# Mutating a minibinder against histidinol-phosphatase from Anaerofustis stercorihominis

Target sequence: MYKQLNEFSDFDIISHINYIIRYIYKDTKIRFDYSPYEDCLREIIKKIAHMQKGIEINTSGLFQGVDETFPSLWLVKIFKEYSGKIITVGSDAHNPQDIIRGYKYALELLKLAGFTKIASFEKRNIKFINIE

Starting binder: MRRWLPNVYLPNGRIRRFDSFSVEGDRVRLDDETFEADADALNDEDADIRVAKLRKNGETDYILGLFPDDN

The two are predicted to dock like this:
Amino acid sequence: MYKQLNEFSDFDIISHINYIIRYIYKDTKIRFDYSPYEDCLREIIKKIAHMQKGIEINTSGLFQGVDETFPSLWLVKIFKEYSGKIITVGSDAHNPQDIIRGYKYALELLKLAGFTKIASFEKRNIKFINIE
Amino acid sequence: MRRWLPNVYLPNGRIRRFDSFSVEGDRVRLDDETFEADADALNDEDADIRVAKLRKNGETDYILGLFPDDN
Repeated sequence: MYKQLNEFSDFDIISHINYIIRYIYKDTKIRFDYSPYEDCLREIIKKIAHMQKGIEINTSGLFQGVDETFPSLWLVKIFKEYSGKIITVGSDAHNPQDIIRGYKYALELLKLAGFTKIASFEKRNIKFINIE
Repeated sequence: MRRWLPNVYLPNGRIRRFDSFSVEGDRVRLDDETFEADADALNDEDADIRVAKLRKNGETDYILGLFPDDN
């Protein structure tokens, strides 16, 4: 129970920061400075990789003026460095063309970070799909 | 007229943003900085977001992203 609650909190933190970055930029045109949270984010990413859990790269910021996915590439590189293997690409975009464009960019970033596969979930099963 | 907004991922995966982008042969100028690039990667006219690997002073693993500015 405690361990499960801690894992849930870590995913909530990542999602919350992603939402704040995009929300603030939408309202103010100011990029949120998450540098005070970077040490925390690094430790969360290491923990997720160590636990053999997955992360999701959200592409919506690419089309909302943020010009970056979240987690950012430096966090993705940390995930790879600590032998994280389960990584997916997602988007909150409603425009199909933005989903496709974001997906292609995210796959290029993942390849440059050293990933050759992404994860796909079918019910309780994990399938790995080649990026190329 | 479509404008391209350049950014560069540094070797540590951190991002820098630039205001201007130009290409001359195998050289890419971002504001007042010059990088080397594989020209073929920059010639993908069908990509709405363009990605290229850059080098600077022999250091590799810079990743250029060009994003459309639809304003």

All structures and effects on binding here are a model's predictions, and none was measured.

## Design 1: R to V at position 17, D to Q at 48, I to A at 49, F to H at 67

Binder R17 and D48 formed salt bridges with target E68 and R101, respectively. Binder I49 and F67 both packed against target Y105, among other residues.

Predicted binding fell sharply from the start, with no reliable pose. Losing two charge pairs and hydrophobic surface together may have been too much.

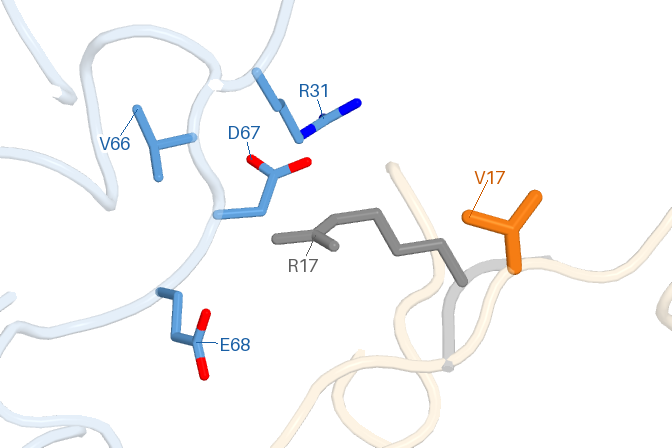
R to V at position 17, overlaid on the starting pose near target R31 and E68, with the old side chain gray, the new orange and target residues blue. The close-ups each come from a single predicted structure, whose polar contacts are dashed; the text goes by what most predictions agree on, which may be fewer bonds.

## Design 2: N to F at position 12

The binder's loop residue N12 only grazed target W74 and K77.

This was a much poorer predicted binder, and could not be placed confidently. Such faint contacts explain little, but asparagine often supports tight turns, so phenylalanine may have distorted the loop.

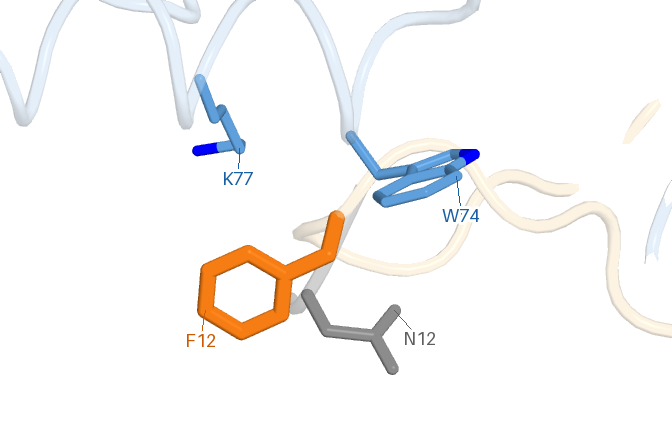
N to F at position 12, overlaid on the starting pose beside target W74 and K77.

## Design 3: R to I at position 14, R to K at 17, I to S at 63, F to Y at 67

Binder R14 paired with target E38 and lay against W74, while binder R17 paired with target E68. Binder I63 touched target L112, and binder F67 met target L62, D67 and Y105.

Predicted binding was reduced, and the pose was uncertain. Isoleucine cannot form a salt bridge and serine offers leucine little surface, so either could have contributed.

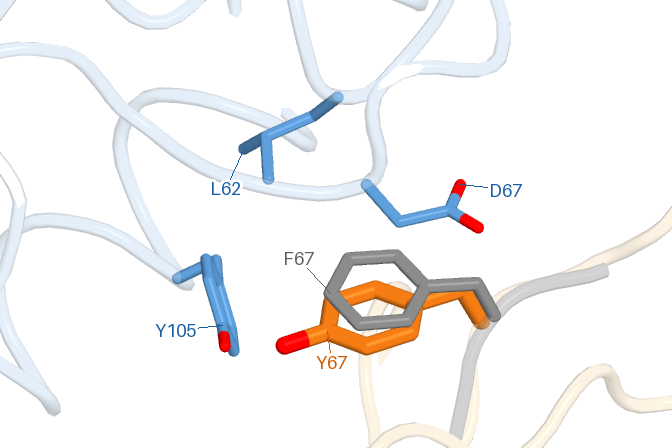
F to Y at position 67, overlaid on the starting pose near target L62, D67 and Y105.

## Design 4: Y to K at position 9, R to E at 14, D to Y at 48, I to M at 49

Binder Y9 rested on target E68, L73 and L109, and binder I49 on target F63, R101 and Y105. Binder R14 and D48 held their salt bridges to the target.

Predicted binding was greatly reduced, leaving no dependable pose. An acid facing target E38 and a lysine beside target leucines both looked unfavorable.

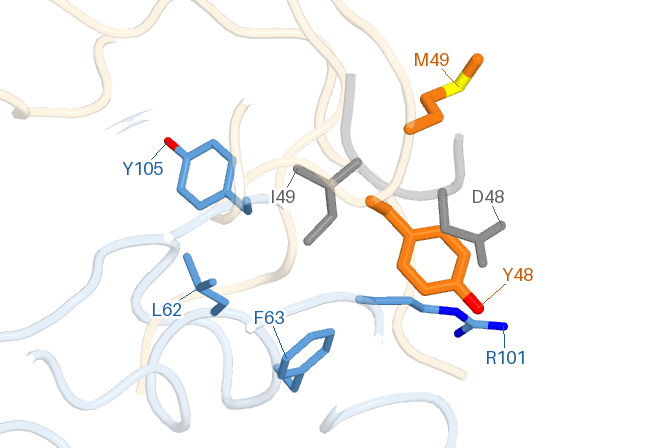
I to M at position 49 and D to Y at 48, overlaid on the starting pose near target F63, R101 and Y105.

## Design 5: R to Q at position 14, F to Y at 67

Binder R14 engaged target E38 and W74, and binder F67 sat against target L62, D67 and Y105.

The pair made a far poorer predicted binder with no trustworthy placement. The lost charge or the added hydroxyl could have been responsible.

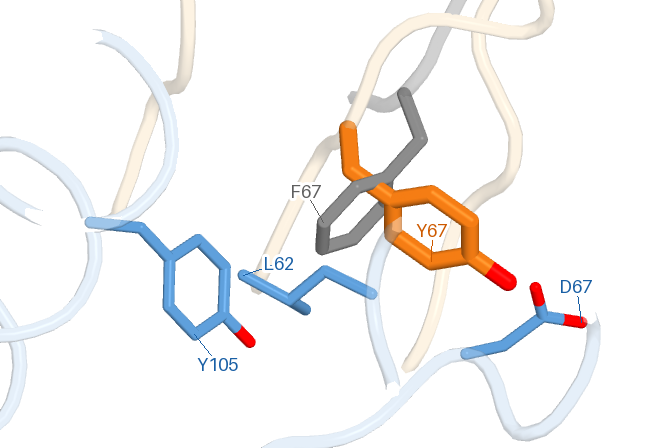
F to Y at position 67 near target L62, D67 and Y105.

## Design 6: I to V at position 49

Binder I49, on the fifth strand, packed against target F63, R101 and Y105.

Predicted binding was improved, and this design replaced the start as the incumbent. The pose shifted, putting V49 against target K104 and Y105. Binder N7 gained a hydrogen bond to target Y105, binder D48 a salt bridge to target K104, and binder V51 contact with target L112, although binder R17 lost its E68 bridge. Valine keeps isoleucine's strand-friendly branching with one carbon fewer, which probably let the binder settle differently against the target helix.

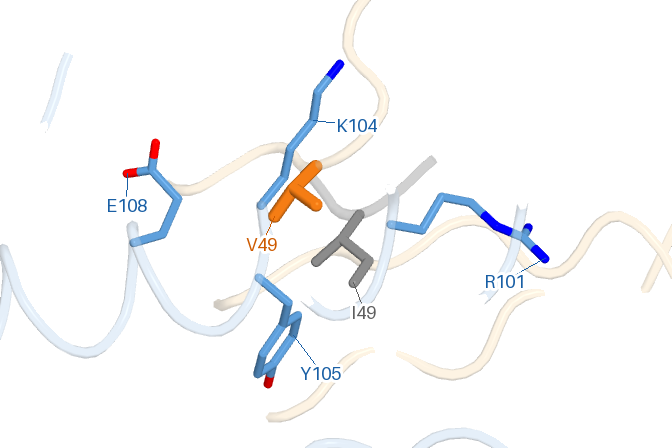
I to V at position 49 near target K104 and Y105, with the old binder overlaid on the new pose.

## Design 7: Y to F at position 9, D to Y at 61, F to L at 67, P to V at 68

Binder Y9 touched target L73 and L109 and hydrogen-bonded to Y105. Binder F67 now lay on target F63, R101 and Y105. Binder P68 brushed target R101, and binder D61 had no lasting contact.

This better predicted binder became the incumbent. On the target, L73 met the new F9, R101 met L67 and F63 met V68, while binder Y61 remained free. Binder D48 regained target R101 as binder D70 lost it, and binder Y62 took over contact with target L112 from V51 and I63. Hydrophobic repacking may have helped, but no single mutation could be credited.

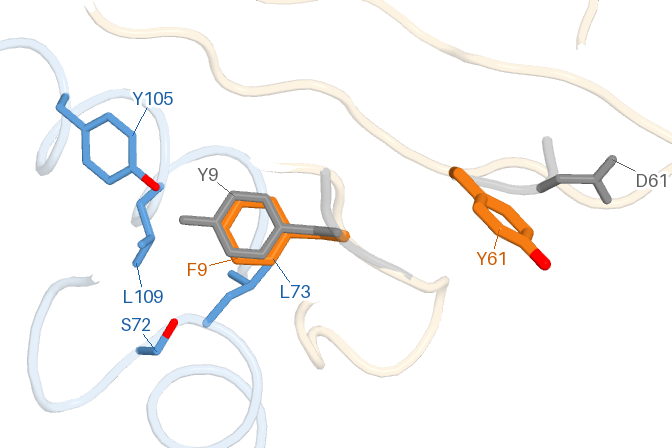
Y to F at position 9 and D to Y at 61, with target L73, Y105 and L109.

## Design 8: R to Y at position 2, N to V at 7, G to Y at 13, L to W at 67

Binder N7 hydrogen-bonded to target Y105 and the D67 backbone, and binder G13 made a backbone hydrogen bond with target W74. Binder R2 and L67 were beside target R101.

Predicted binding dropped steeply, and no clear pose emerged. Valine's side chain cannot hydrogen-bond, and tyrosine may not have tolerated glycine's backbone shape.

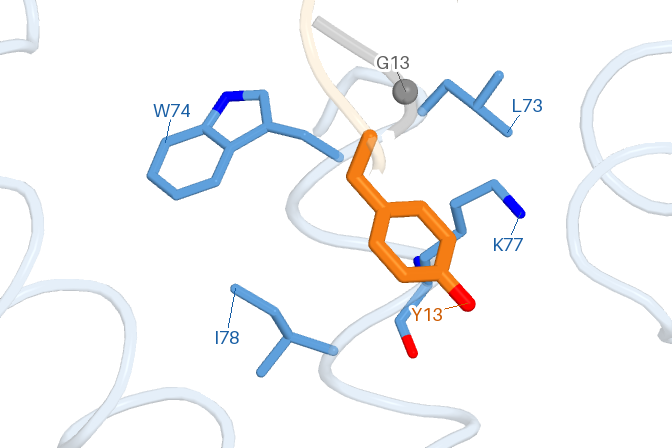
G to Y at position 13, overlaid on the incumbent's pose near target W74 and K77.

## Design 9: L to F at position 64, V to R at 68

Binder L64 nestled among target Y105, E108 and L109, and binder V68 touched target F63.

The result was a much poorer predicted binder without a reliable pose. The ring may have crowded the target helix, or the arginine may have been repelled by target R101.

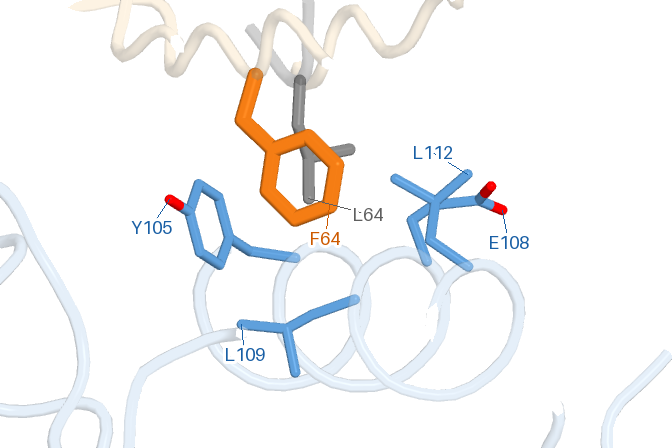
L to F at position 64 among target Y105, E108, L109 and L112.

## Design 10: I to Q at position 15, L to K at 67

Binder I15 packed against target E68, and binder L67 against target R101.

Predicted binding was improved, so both mutations entered the incumbent. Q15 only skimmed target D67 and E68, and K67 still leaned on target R101 despite their like charges. Binder P11 gained a backbone hydrogen bond to target K77, and binder D48 packed against target K104. Polar side chains may have suited these charged surroundings, though the contacts did not show which mutation mattered.

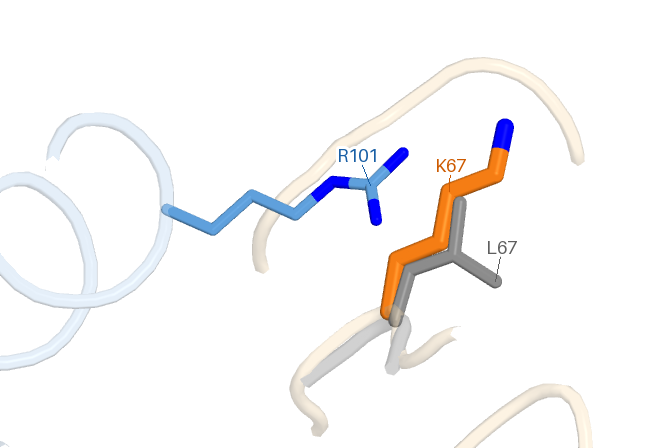
L to K at position 67 beside target R101.

## Design 11: N to D at position 12, Q to V at 15, V to L at 49, V to F at 68

Binder V49 fitted against target K104, Y105 and E108. Binder N12, Q15 and V68 made only glancing contacts.

Predicted binding was greatly reduced, with no confident placement. Leucine restored the bulk whose removal had helped in design 6, making it one suspect.

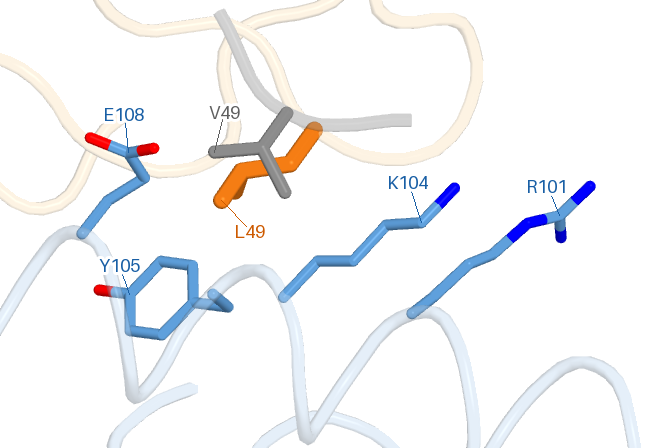
V to L at position 49, overlaid on the incumbent's pose near target K104, Y105 and E108.

## Design 12: R to G at position 2, N to W at 7, R to E at 14, N to Y at 71

Binder R2 and N71 had no stable contacts. Binder N7 bonded to target D67 and Y105, and binder R14 paired with target E38.

This was a far poorer predicted binder whose pose was unresolved. A bulky ring at 7 or charge reversal at 14 could have disrupted those polar contacts.

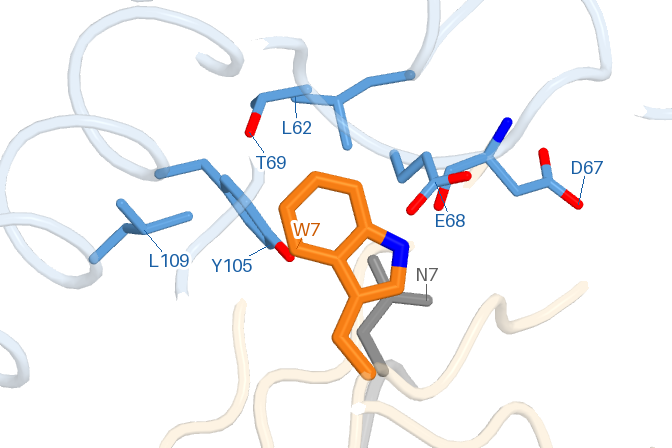
N to W at position 7, overlaid on the incumbent's pose near target D67 and Y105.

## Design 13: Y to D at position 62

Binder Y62, on the sixth strand, touched target L112.

Predicted binding was essentially unchanged, and the incumbent stayed. Aspartate kept the contact, suggesting that the ring was dispensable.

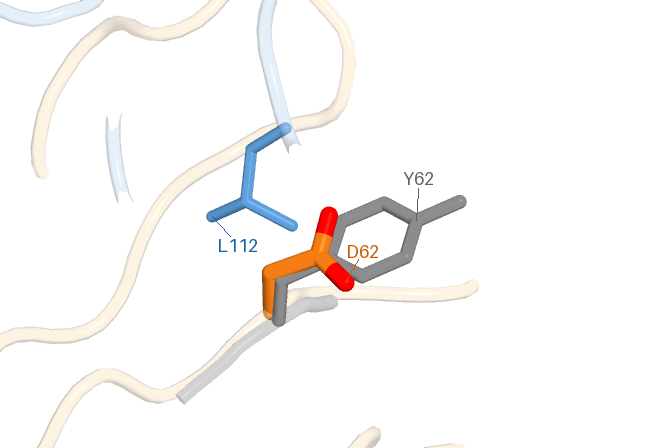
Y to D at position 62 beside target L112.

## Design 14: Y to K at position 62

Binder Y62 again began against target L112.

Lysine left predicted binding about the same, and the incumbent kept its tyrosine. K62 also reached target L112. Tolerance of either charge suggested a partly exposed site.

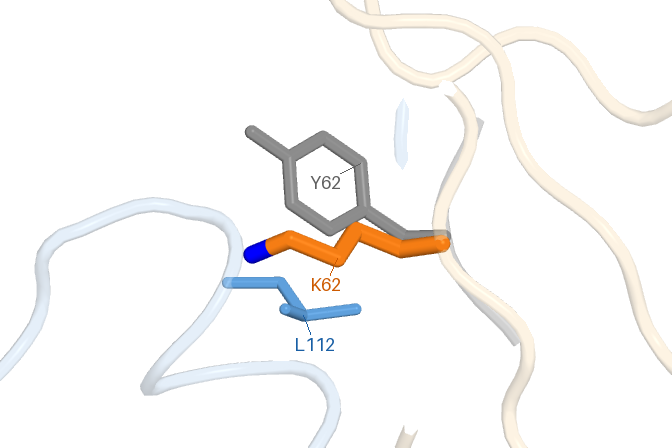
Y to K at position 62 beside target L112.

## Design 15: R to K at position 14, V to T at 49

Binder R14 contacted target E38 and W74, and binder V49 contacted target K104, Y105 and E108.

Predicted binding was reduced. K14 kept both partners, but T49 retained only target E108. Binder P11 lost its bond to target K77, while binder R17 gained contact with target R31. Threonine resembles valine in shape, so its polarity was a plausible cause, although lysine was not excluded.

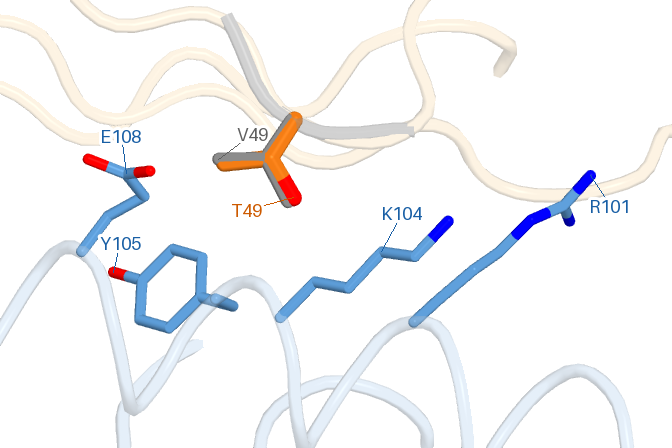
V to T at position 49 near target K104, Y105 and E108.

## Design 16: P to A at position 11

The backbone of binder P11 hydrogen-bonded to target K77.

Alanine made a much poorer predicted binder, with no dependable pose. It has the same backbone carbonyl, so proline's rigidity probably mattered by holding the loop in shape.

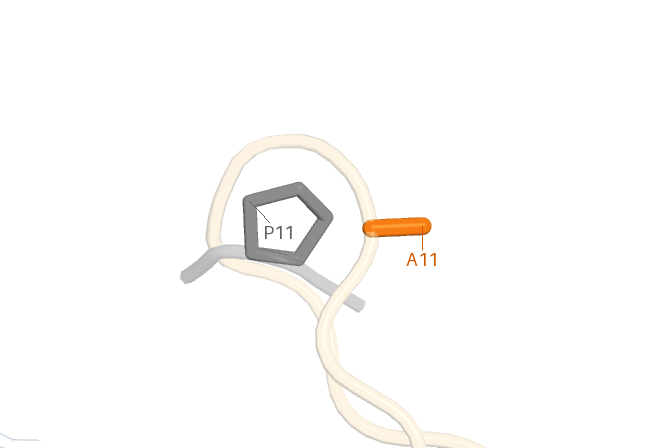
P to A at position 11, overlaid on the incumbent's pose, with no target residue close enough to draw.

## Design 17: D to N at position 69, N to K at 71

Binder D69 formed a salt bridge with target R101, while binder N71 had no persistent partner.

Predicted binding fell heavily, and the placement became uncertain. Removing an acid and adding a base likely made the binder's tail less suited to target R101.

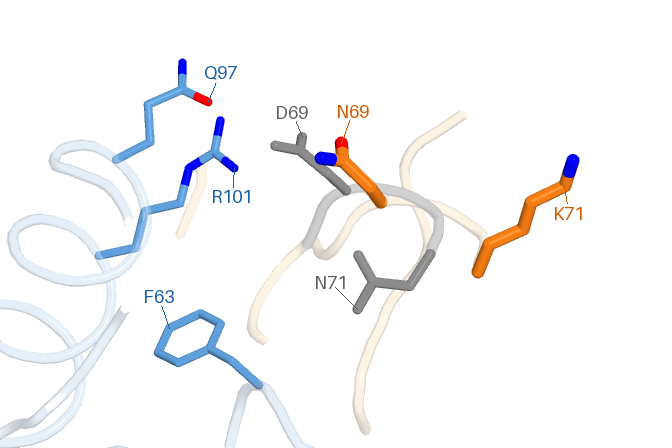
D to N at position 69 and N to K at 71, overlaid on the incumbent's pose near target Q97 and R101.

## Design 18: R to K at position 14, V to L at 49, V to A at 51, K to R at 67

Binder R14 paired with target E38, binder V49 and V51 both touched target E108, and binder K67 lay along target R101.

Predicted binding was greatly reduced, with no convincing pose. Enlarging one valine while shrinking the other may have spoiled the strand's fit, though the other mutations could have contributed.

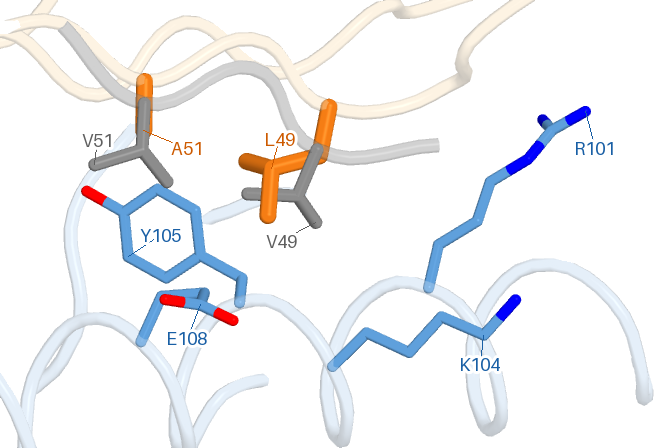
V to L at position 49 and V to A at 51, overlaid on the incumbent's pose near target Y105 and E108.

## What this target wants from a binder

Design 10, which also carried the mutations of designs 6 and 7, was the best overall. It was a far better predicted binder than the start, with a confidently modelled interface.

Final binder: MRRWLPNVFLPNGRQRRFDSFSVEGDRVRLDDETFEADADALNDEDADVRVAKLRKNGETYYILGLKVDDN

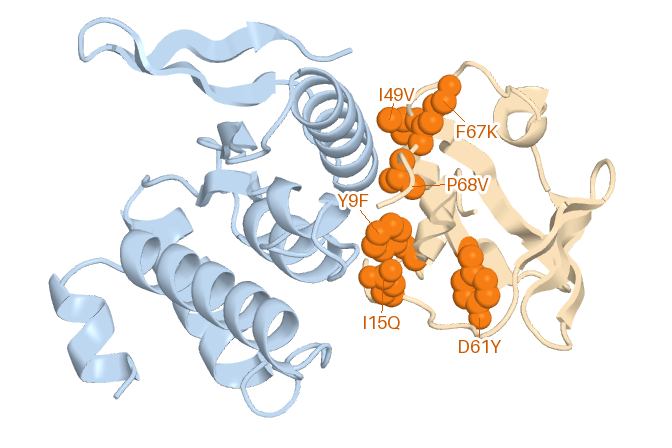
The final complex, with the target pale blue, the binder pale orange and side chains differing from the start as orange spheres.

The predictions favored compact hydrophobic side chains against the target helix spanning R101 to L112. Binder V49, V51, L64 and L66 covered this surface, with valine beating isoleucine at 49, while binder F9 packed on target L73. Acids at binder positions 48 and 69 complemented target R101, with D48 also reaching target K104.

Elsewhere, the favored design kept binder N7 bonded to target D67 and Y105, and binder R17 paired again with target E68. It also kept the binder loop of P11, N12, G13 and R14 against target K77, W74 and E38. Binder position 62 accepted a ring or either charge.

The clearest things to avoid were alanine at binder position 11 and phenylalanine at 12, each tested alone. Combined mutations argued more tentatively against extra bulk or polarity at 49, a ring at 64, replacing N7 or R14, and removing the acids facing target R101.